The target is an EutN/CcmL family microcompartment protein from Bacillota.

Target sequence: MHIGRVVGTVVATRKDERLIGCKLMITQPLNVEEKPIGEALITVDTVGAGIGELVIYTVGTAARYAADKLQSPIDASIVGIIDNIDIYKELISSDHENMK

Starting minibinder sequence: SPADALIGELILFIRIAAGPFRVLEVVIGNLLRYFADELVERGVPLERVKRFYERALKRIKSPRDAKRFREIYRQFERIYREAKREAQ

The predicted pose of the binder on its target:
Amino acid sequence: MHIGRVVGTVVATRKDERLIGCKLMITQPLNVEEKPIGEALITVDTVGAGIGELVIYTVGTAARYAADKLQSPIDASIVGIIDNIDIYKELISSDHENMK
Amino acid sequence: SPADALIGELILFIRIAAGPFRVLEVVIGNLLRYFADELVERGVPLERVKRFYERALKRIKSPRDAKRFREIYRQFERIYREAKREAQ
């Protein structure tokens, strides 16, 4: 699971029927200090995220599952909205200790 | 181990879904199926996943989150068993 900030929307690529009905967002990956890491990517929005919101997204095969579009060219999907980054940091910290 | 990392991602996802974040029920089901299909394909037995689940559950302080975490984990187990049957 990754975090990012929605920084924009994509005007639909209507040519690909497998993406019909998908809302496409531009998401900037962030670390837990909300600093940019890497380049912005196109994400399918499955949760109704808005521009400026902090989101959880998944990539690859998990992203296609999350969007229920296994036969699509989807590479990333937004799966949750983070209202409070400090709560998320606490969860990540606790889970990391359990895996170690 | 790669299997333990995958279990860790599943457990983290269930913890996020049980917490105060907006994750839709249909998205939860879809991602639980992703994890189930991957774990079955790799031959990871459910009892190995359950050990990680039990450790994580003990660390949840919120009774509401713990209840939700158990509910979502039970959903995962049902999906895992279905995926295993389909793989045979």

None of these binders has been made or tested in a lab, so every structure and binding effect described here is a prediction.

## Variant 1: F21K

With F21K, the modelled interface deteriorates sharply. Phe21 sits in the loop between the binder's first two helices, where its ring rests against the target's Ile82, Ile87, Tyr88 and Leu91. Lysine touches Ile81 and Ile82 and forms a salt bridge with Asp83, but leaves the other three behind. A charge pair appears to be poor compensation for uncovering this hydrophobic pocket. The starting design remains the parent, the best design so far and the basis for the next swap.

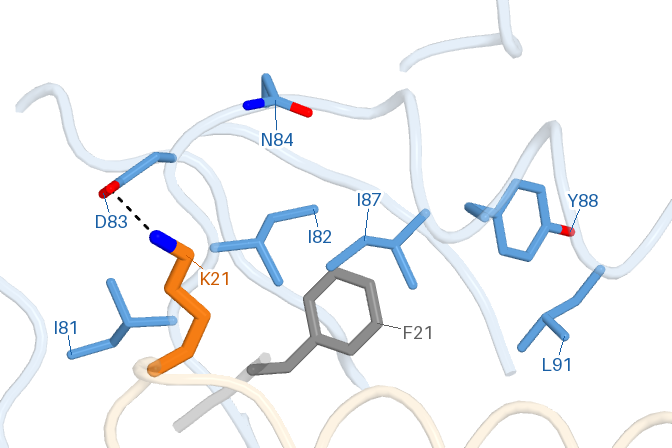
F21K near the target's Ile82, Asp83, Ile87, Tyr88 and Leu91, with the old side chain in gray, the new one in orange and target residues in blue. Dashes in these pictures mark polar contacts in a single prediction; only those that persist from model to model count as bonds in the text.

## Variant 2: R59Y

The modelled interface deteriorates when R59Y is introduced in the binder's third helix. Arg59 forms a salt bridge with the target's Glu97 and both hydrogen-bonds to and lies against Asn98. Tyrosine keeps only the packing with Asn98. A rigid aromatic ring may be a poor match for this polar end of the target, and the swap is dropped.

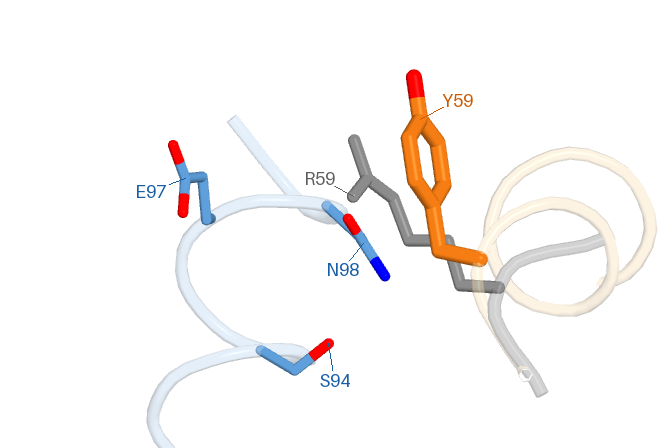
R59Y beside the target's Ser94, Glu97 and Asn98.

## Variant 3: R22P

R22P, in the binder's loop, makes the modelled interface deteriorate severely. In the parent, Arg22 lies against the target's Ile81, and their backbones share a hydrogen bond. The proline variant has no reliable predicted pose. Proline lacks a backbone NH and restricts the chain's shape, so it probably disrupts the way this loop meets the target's strand. Arg22 stays.

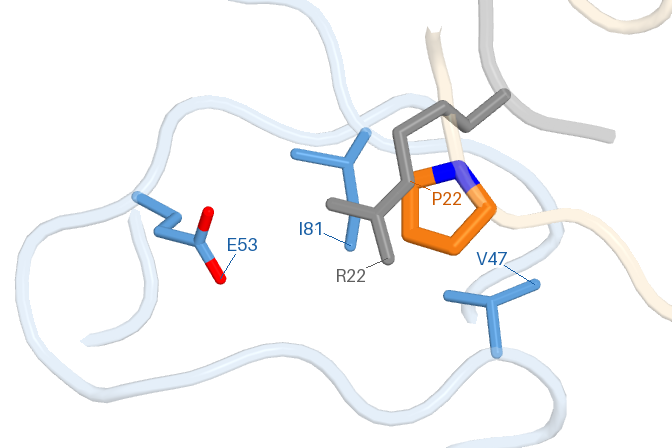
R22P with the target's Val47, Glu53 and Ile81.

## Variant 4: R15M/N30W

Pairing R15M with N30W brings a large deterioration in the modelled interface. The binder's Arg15, in the first helix, leans on the target's Leu91, while Asn30, in the second, hydrogen-bonds to the backbone of the target's Tyr65 and Ala66. Both replacements are more hydrophobic, and tryptophan is far bulkier than asparagine. With no dependable model of the complex, the damage cannot be assigned to either swap, and neither is kept.

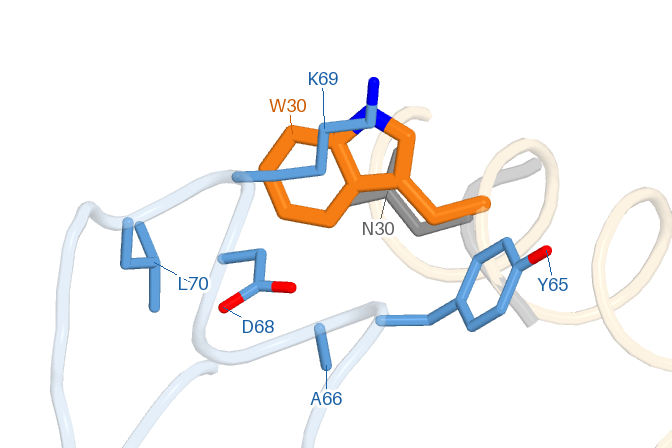
N30W near the target's Tyr65, Ala66 and Asp68.

## Variant 5: F13L/L31V/Y34K

The modelled interface deteriorates heavily under F13L/L31V/Y34K. In the parent's first helix, Phe13 touches the target's Met1. In the second, Leu31 covers the target's Ala62, Ala66 and Val79, and Tyr34 covers Thr61, Ala62 and Tyr65. The variant shrinks two hydrophobic side chains and trades a ring for a charge, and its position on the target becomes uncertain. Lost hydrophobic packing is a plausible cause, though the swaps cannot be separated. All three are discarded.

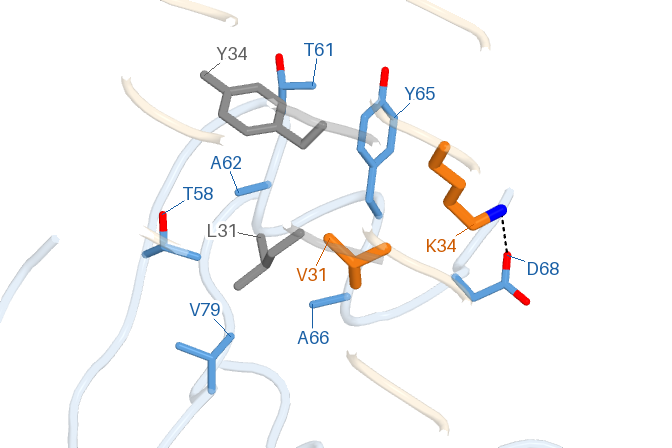
L31V and Y34K facing the target's Thr61, Ala62, Tyr65, Ala66 and Val79.

## Variant 6: N30W/A56S

Combining N30W with A56S causes the modelled interface to deteriorate sharply. The binder's Ala56, in the third helix, only grazes the target's Asn98, whereas Asn30 bonds to the target's backbone. Once again, no trustworthy pose emerges. Tryptophan is the natural suspect, since it appears in both this variant and variant 4 and may be too bulky here, but it is never tried alone. The parent is unchanged.

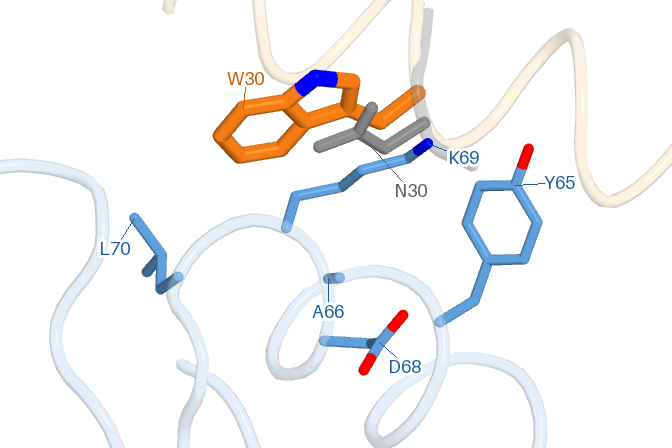
N30W alongside the target's Tyr65, Ala66, Asp68 and Leu70.

## Variant 7: L31E

L31E produces a severe deterioration of the modelled interface. The binder's Leu31 lies on a nonpolar patch formed by the target's Ala62, Ala66 and Val79, and with glutamate in its place the binder cannot be positioned with confidence. Burying a carboxylate here would strip away its water without offering a positive partner, which likely explains the result. Leucine is retained.

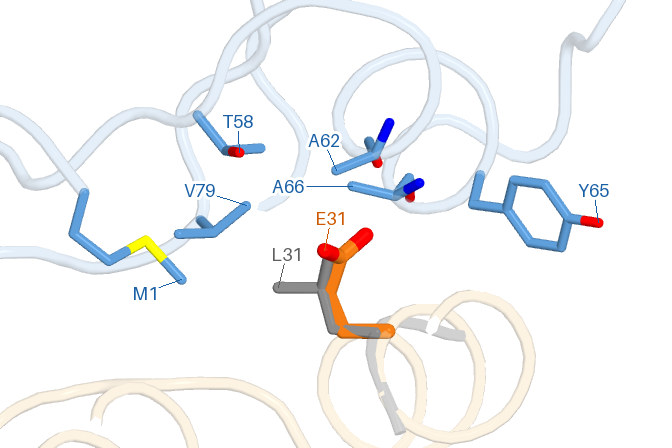
L31E opposite the target's Ala62, Ala66 and Val79.

## Variant 8: N30R/A56G

With N30R/A56G, the modelled interface improves. The binder's Arg30 keeps the hydrogen bond to the backbone of the target's Ala66 and gives up the one to Tyr65, but now stretches across Tyr65, Ala66 and Asp68. Gly56 loses alanine's faint contact with the target's Asn98. A long, flexible side chain with a positive tip seems well suited to exposed backbone beside an aspartate, although the gain belongs to the pair of swaps. This variant becomes the parent.

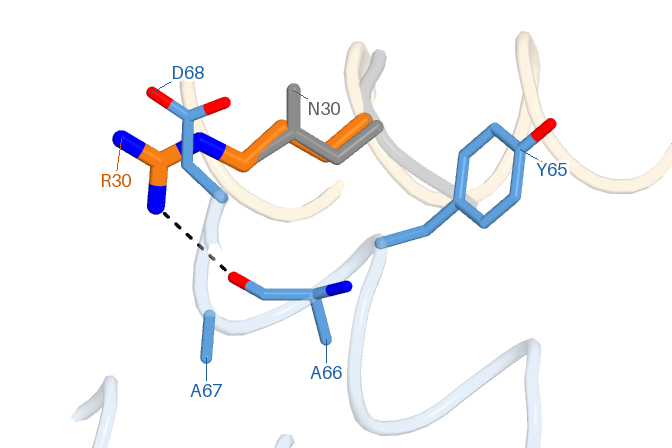
N30R beside the target's Tyr65, Ala66 and Asp68.

## Variant 9: R59Q

The modelled interface improves with R59Q. In the current parent, the binder's Arg59 forms a salt bridge with the target's Asp95 and touches Asn98. Glutamine only brushes Ser94, Glu97 and Asn98, while the binder's Ile16, in the first helix, gains contact with the target's Leu91. The local contacts do not explain the gain, but they show that the salt bridge is dispensable, so its loss alone is unlikely to explain R59Y. Gln59 is carried forward.

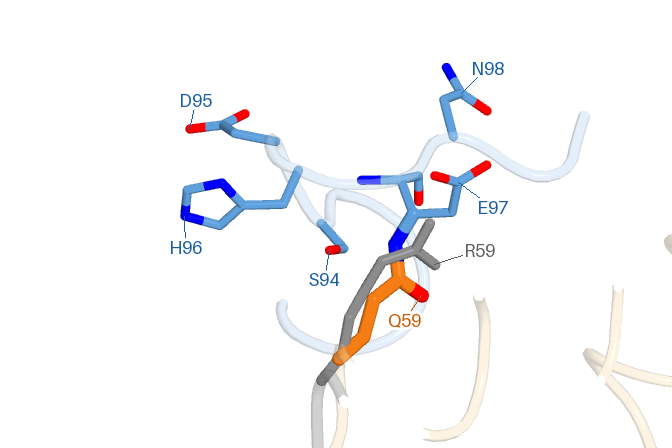
R59Q near the target's Ser94, Asp95, Glu97 and Asn98.

## Variant 10: L24R/R74E/E77M

Adding L24R/R74E/E77M improves the modelled interface. In the binder's loop, Leu24 rests on the target's Val47, whereas Arg24 hydrogen-bonds to the backbone of Thr46. The loop's other contacts shift too: the backbone bond with the target's Ile81 passes from Arg22 to Phe21, and Val23 leaves the target's Val79.

Positions 74 and 77, in the binder's fourth helix, make no lasting contact with the target before or after. Arg24 offers the most visible explanation, but the distant swaps could act through the binder's fold. All three join the parent.

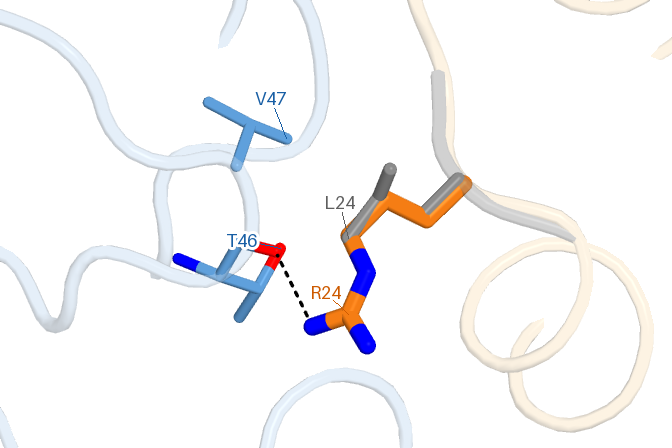
L24R next to the target's Thr46 and Val47.

## Variant 11: V27L

After V27L, the modelled interface deteriorates markedly. Val27, in the binder's second helix, meets the target's Val79, and leucine keeps that contact while also reaching Thr46. The binder's Arg55 gains a bond to the backbone of the target's Asn98. However, the first helix loses its contacts from Leu12 to the target's Ile92, Arg15 to Ser94 and Ile16 to Met1. The longer side chain may nudge the whole binder out of its fit, so Val27 stays.

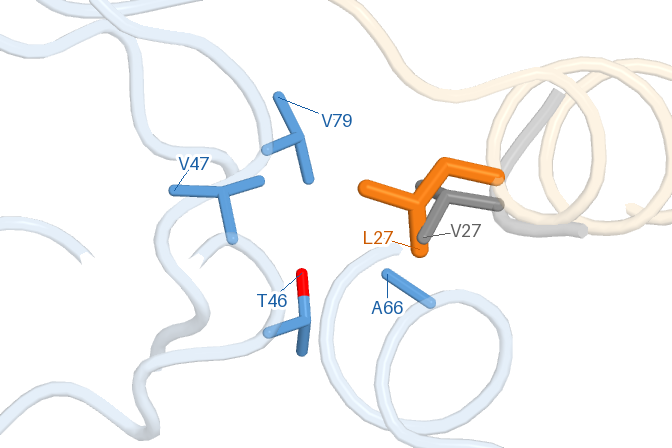
V27L with the target's Thr46, Val47, Ala66 and Val79.

## Variant 12: L31E

L31E is tried on the updated parent, and the modelled interface deteriorates severely. The binder's Leu31 still covers the target's Ala62, Ala66 and Val79, and glutamate again leaves no convincing pose. The gains made elsewhere do not seem to offset a charge on this nonpolar patch, and the swap is set aside.

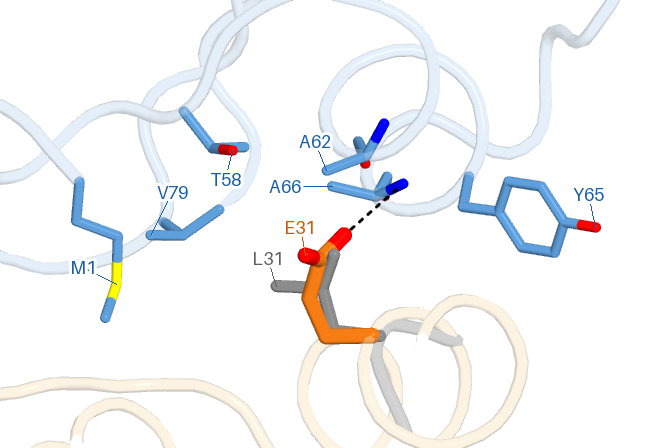
L31E in the updated parent, near the target's Ala62, Ala66 and Val79.

## Variant 13: I16A/Y34F

I16A/Y34F leads to a large deterioration in the modelled interface. The binder's Ile16 packs against the target's Met1 and Leu91, but alanine only skims Ile56 and Leu91. Phe34 keeps tyrosine's contacts with the target's Thr61, Ala62 and Tyr65. The gap left at position 16 is therefore the likelier cause, though a role for the missing hydroxyl cannot be excluded. A new salt bridge from Arg30 to the target's Asp68 does not make up the loss, and neither swap is kept.

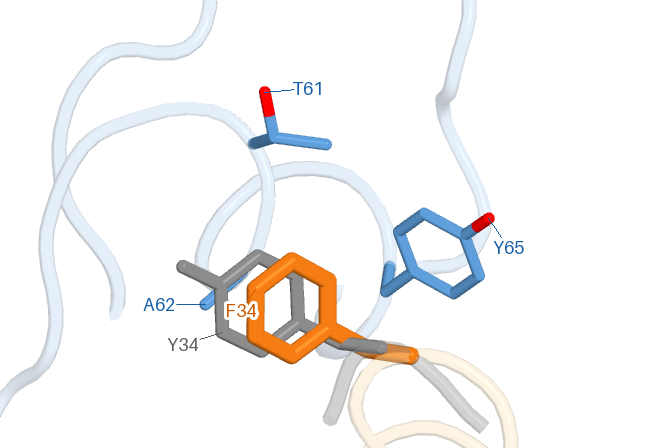
Y34F against the target's Thr61, Ala62 and Tyr65.

## Variant 14: F21M/G56S

The modelled interface deteriorates with F21M/G56S. In this parent, the binder's Phe21 reaches the target's Ile56, Ile82, Ile87, Tyr88 and Leu91. Methionine touches Ile56, Gly80 and Ile82, while the binder's Ile16 trades the target's Met1 and Leu91 for Tyr88. Ser56, like glycine, only grazes the target's Asn98. The contacts suggest that a flexible hydrophobic chain fills the pocket less well than a flat ring. The parent stands.

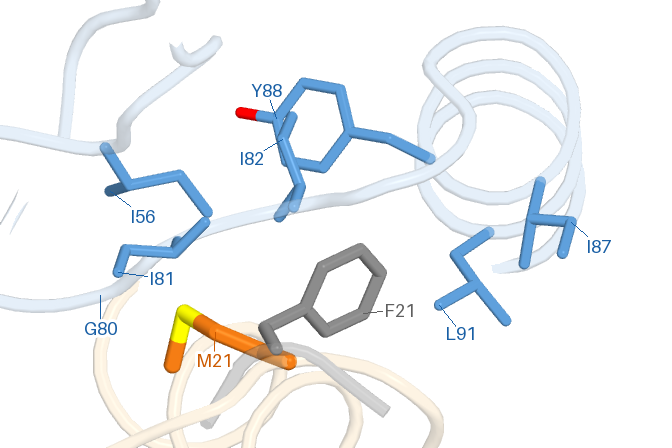
F21M among the target's Ile56, Gly80, Ile82, Ile87, Tyr88 and Leu91.

## Variant 15: R24P/D37R

R24P/D37R leaves the modelled interface essentially unchanged. The binder's Pro24 exchanges the bond to the target's Thr46 backbone for packing against Val47, and Val23 regains contact with the target's Val79. In the second helix, Arg37 lies against the target's Tyr65, to which Asp37 made a hydrogen bond. Both positions may tolerate varied chemistry, or the two effects may cancel. With no clear gain, the parent keeps Arg24 and Asp37.

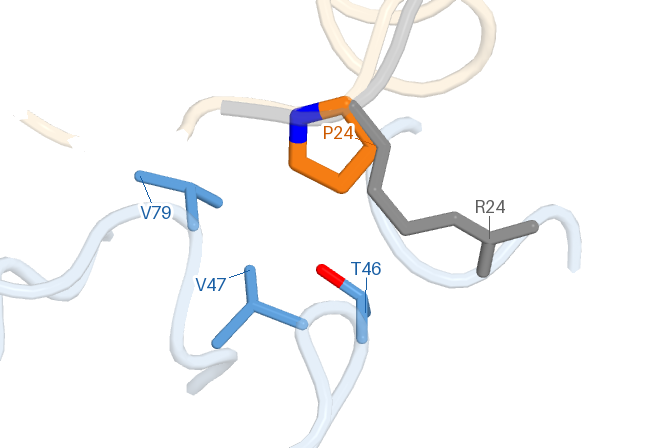
R24P near the target's Thr46, Val47 and Val79.

## Variant 16: F21W

With F21W, the modelled interface deteriorates steeply. Tryptophan touches the target's Ile81, Ile82, Ile87 and Leu91 but loses phenylalanine's contacts with Ile56 and Tyr88. Nearby, the binder's Ile16 comes away from the target's Leu91, and Pro20 from Ile87. The double ring is probably too large to settle into the pocket without displacing its neighbours, so Phe21 remains.

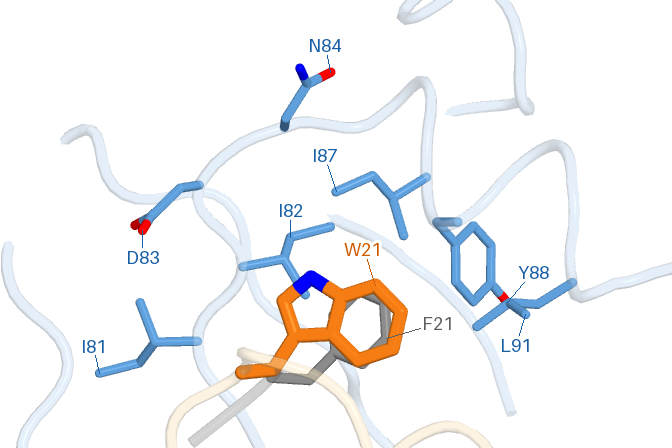
F21W beside the target's Ile81, Ile82, Ile87, Tyr88 and Leu91.

## Variant 17: F21M/R30Q

Together, F21M and R30Q make the modelled interface deteriorate greatly. The binder's Met21 reaches only the target's Ile56 and Gly80. Gln30 touches Ala66 but lacks arginine's backbone hydrogen bond and its contacts with Tyr65 and Asp68. Several first-helix contacts also disappear. The drop exceeds that of F21M/G56S, which hints that Arg30 matters, although the two variants also differ at position 56. Neither swap goes forward.

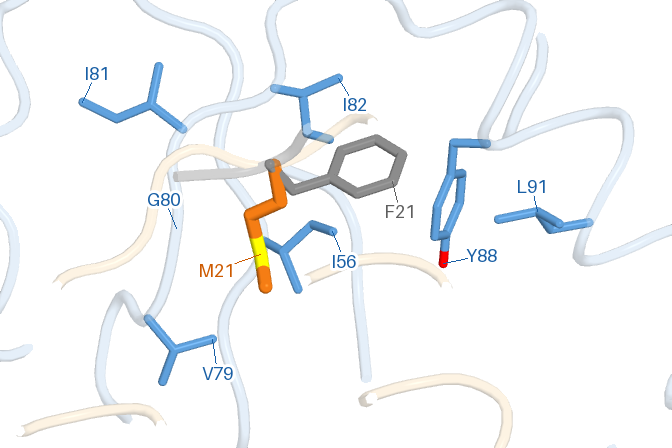
F21M near the target's Ile56, Gly80, Ile82 and Tyr88.

## Variant 18: F21Y/R22K/L31I

Under F21Y/R22K/L31I, the modelled interface deteriorates sharply. The binder's Tyr21 hydrogen-bonds to the backbone of the target's Asn84 and keeps Ile82 and Ile87, but loses Ile56, Tyr88 and Leu91. Lys22 stays against the target's Ile81 without the salt bridges that Arg22 makes to Glu53 and Asp83 in this parent. Ile31 exchanges the target's Ala62 for Met1. Each swap looks conservative, yet each gives up contacts, and any of them could contribute. None is adopted.

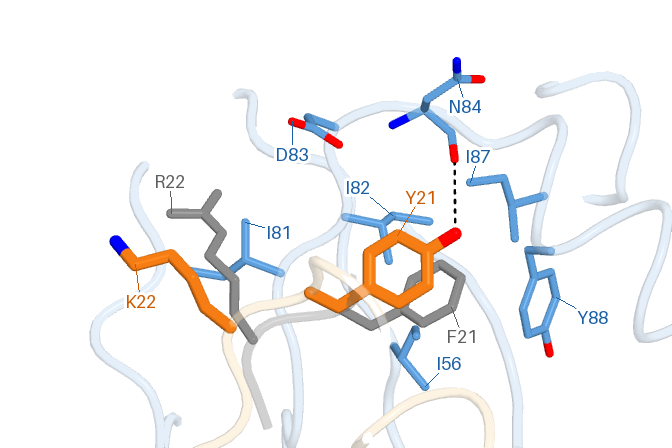
F21Y and R22K with the target's Ile81, Ile82, Asp83, Asn84 and Ile87.

## What the predictions favor

The best design overall is variant 10, which carries L24R/N30R/A56G/R59Q/R74E/E77M. Its modelled interface is confidently placed and greatly improved over the start.

Final sequence: SPADALIGELILFIRIAAGPFRVREVVIGRLLRYFADELVERGVPLERVKRFYERGLKQIKSPRDAKRFREIYEQFMRIYREAKREAQ

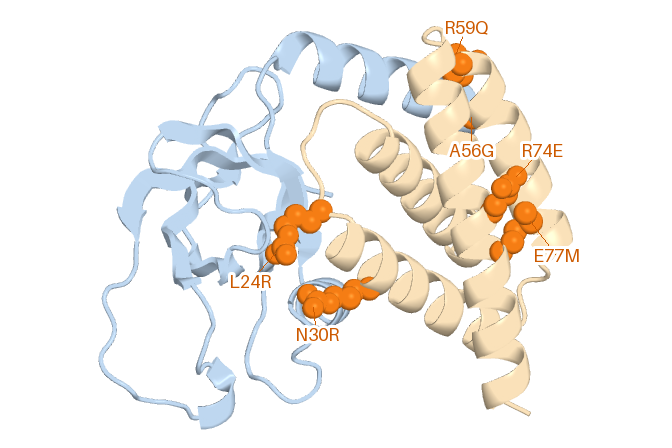
The final complex, with the target in pale blue, the binder in pale orange and side chains that differ from the start as orange spheres.

The predictions favor closely fitted hydrophobic side chains at the heart of the interface. Binder position 21 prefers phenylalanine in the pocket formed by the target's Ile56, Ile82, Ile87, Tyr88 and Leu91, and every variant that replaces it fares worse. Ile16 appears to support that packing against the target's Met1 and Leu91. On the second helix, the models favor a compact Val27 against the target's Val79, a nonpolar Leu31 over Ala62, Ala66 and Val79, and an aromatic ring at position 34 beside Tyr65.

Around this core, the favored side chains are polar. Arg22 pairs with the target's Glu53 and Asp83, while the loop's backbone bonds to Ile81. Arg30 reaches the target's Ala66 backbone and Asp68, though its benefit is seen only alongside other swaps. At position 59, glutamine is preferred to arginine or tyrosine, and positions 24 and 37 seem more forgiving.

The swaps to avoid, according to the models, are a charge at position 21 or 31, extra bulk at 21 or 27 and proline at 22, and probably also tryptophan at 30 and alanine at 16. A new salt bridge or hydrogen bond is not expected to help if it costs the hydrophobic fit.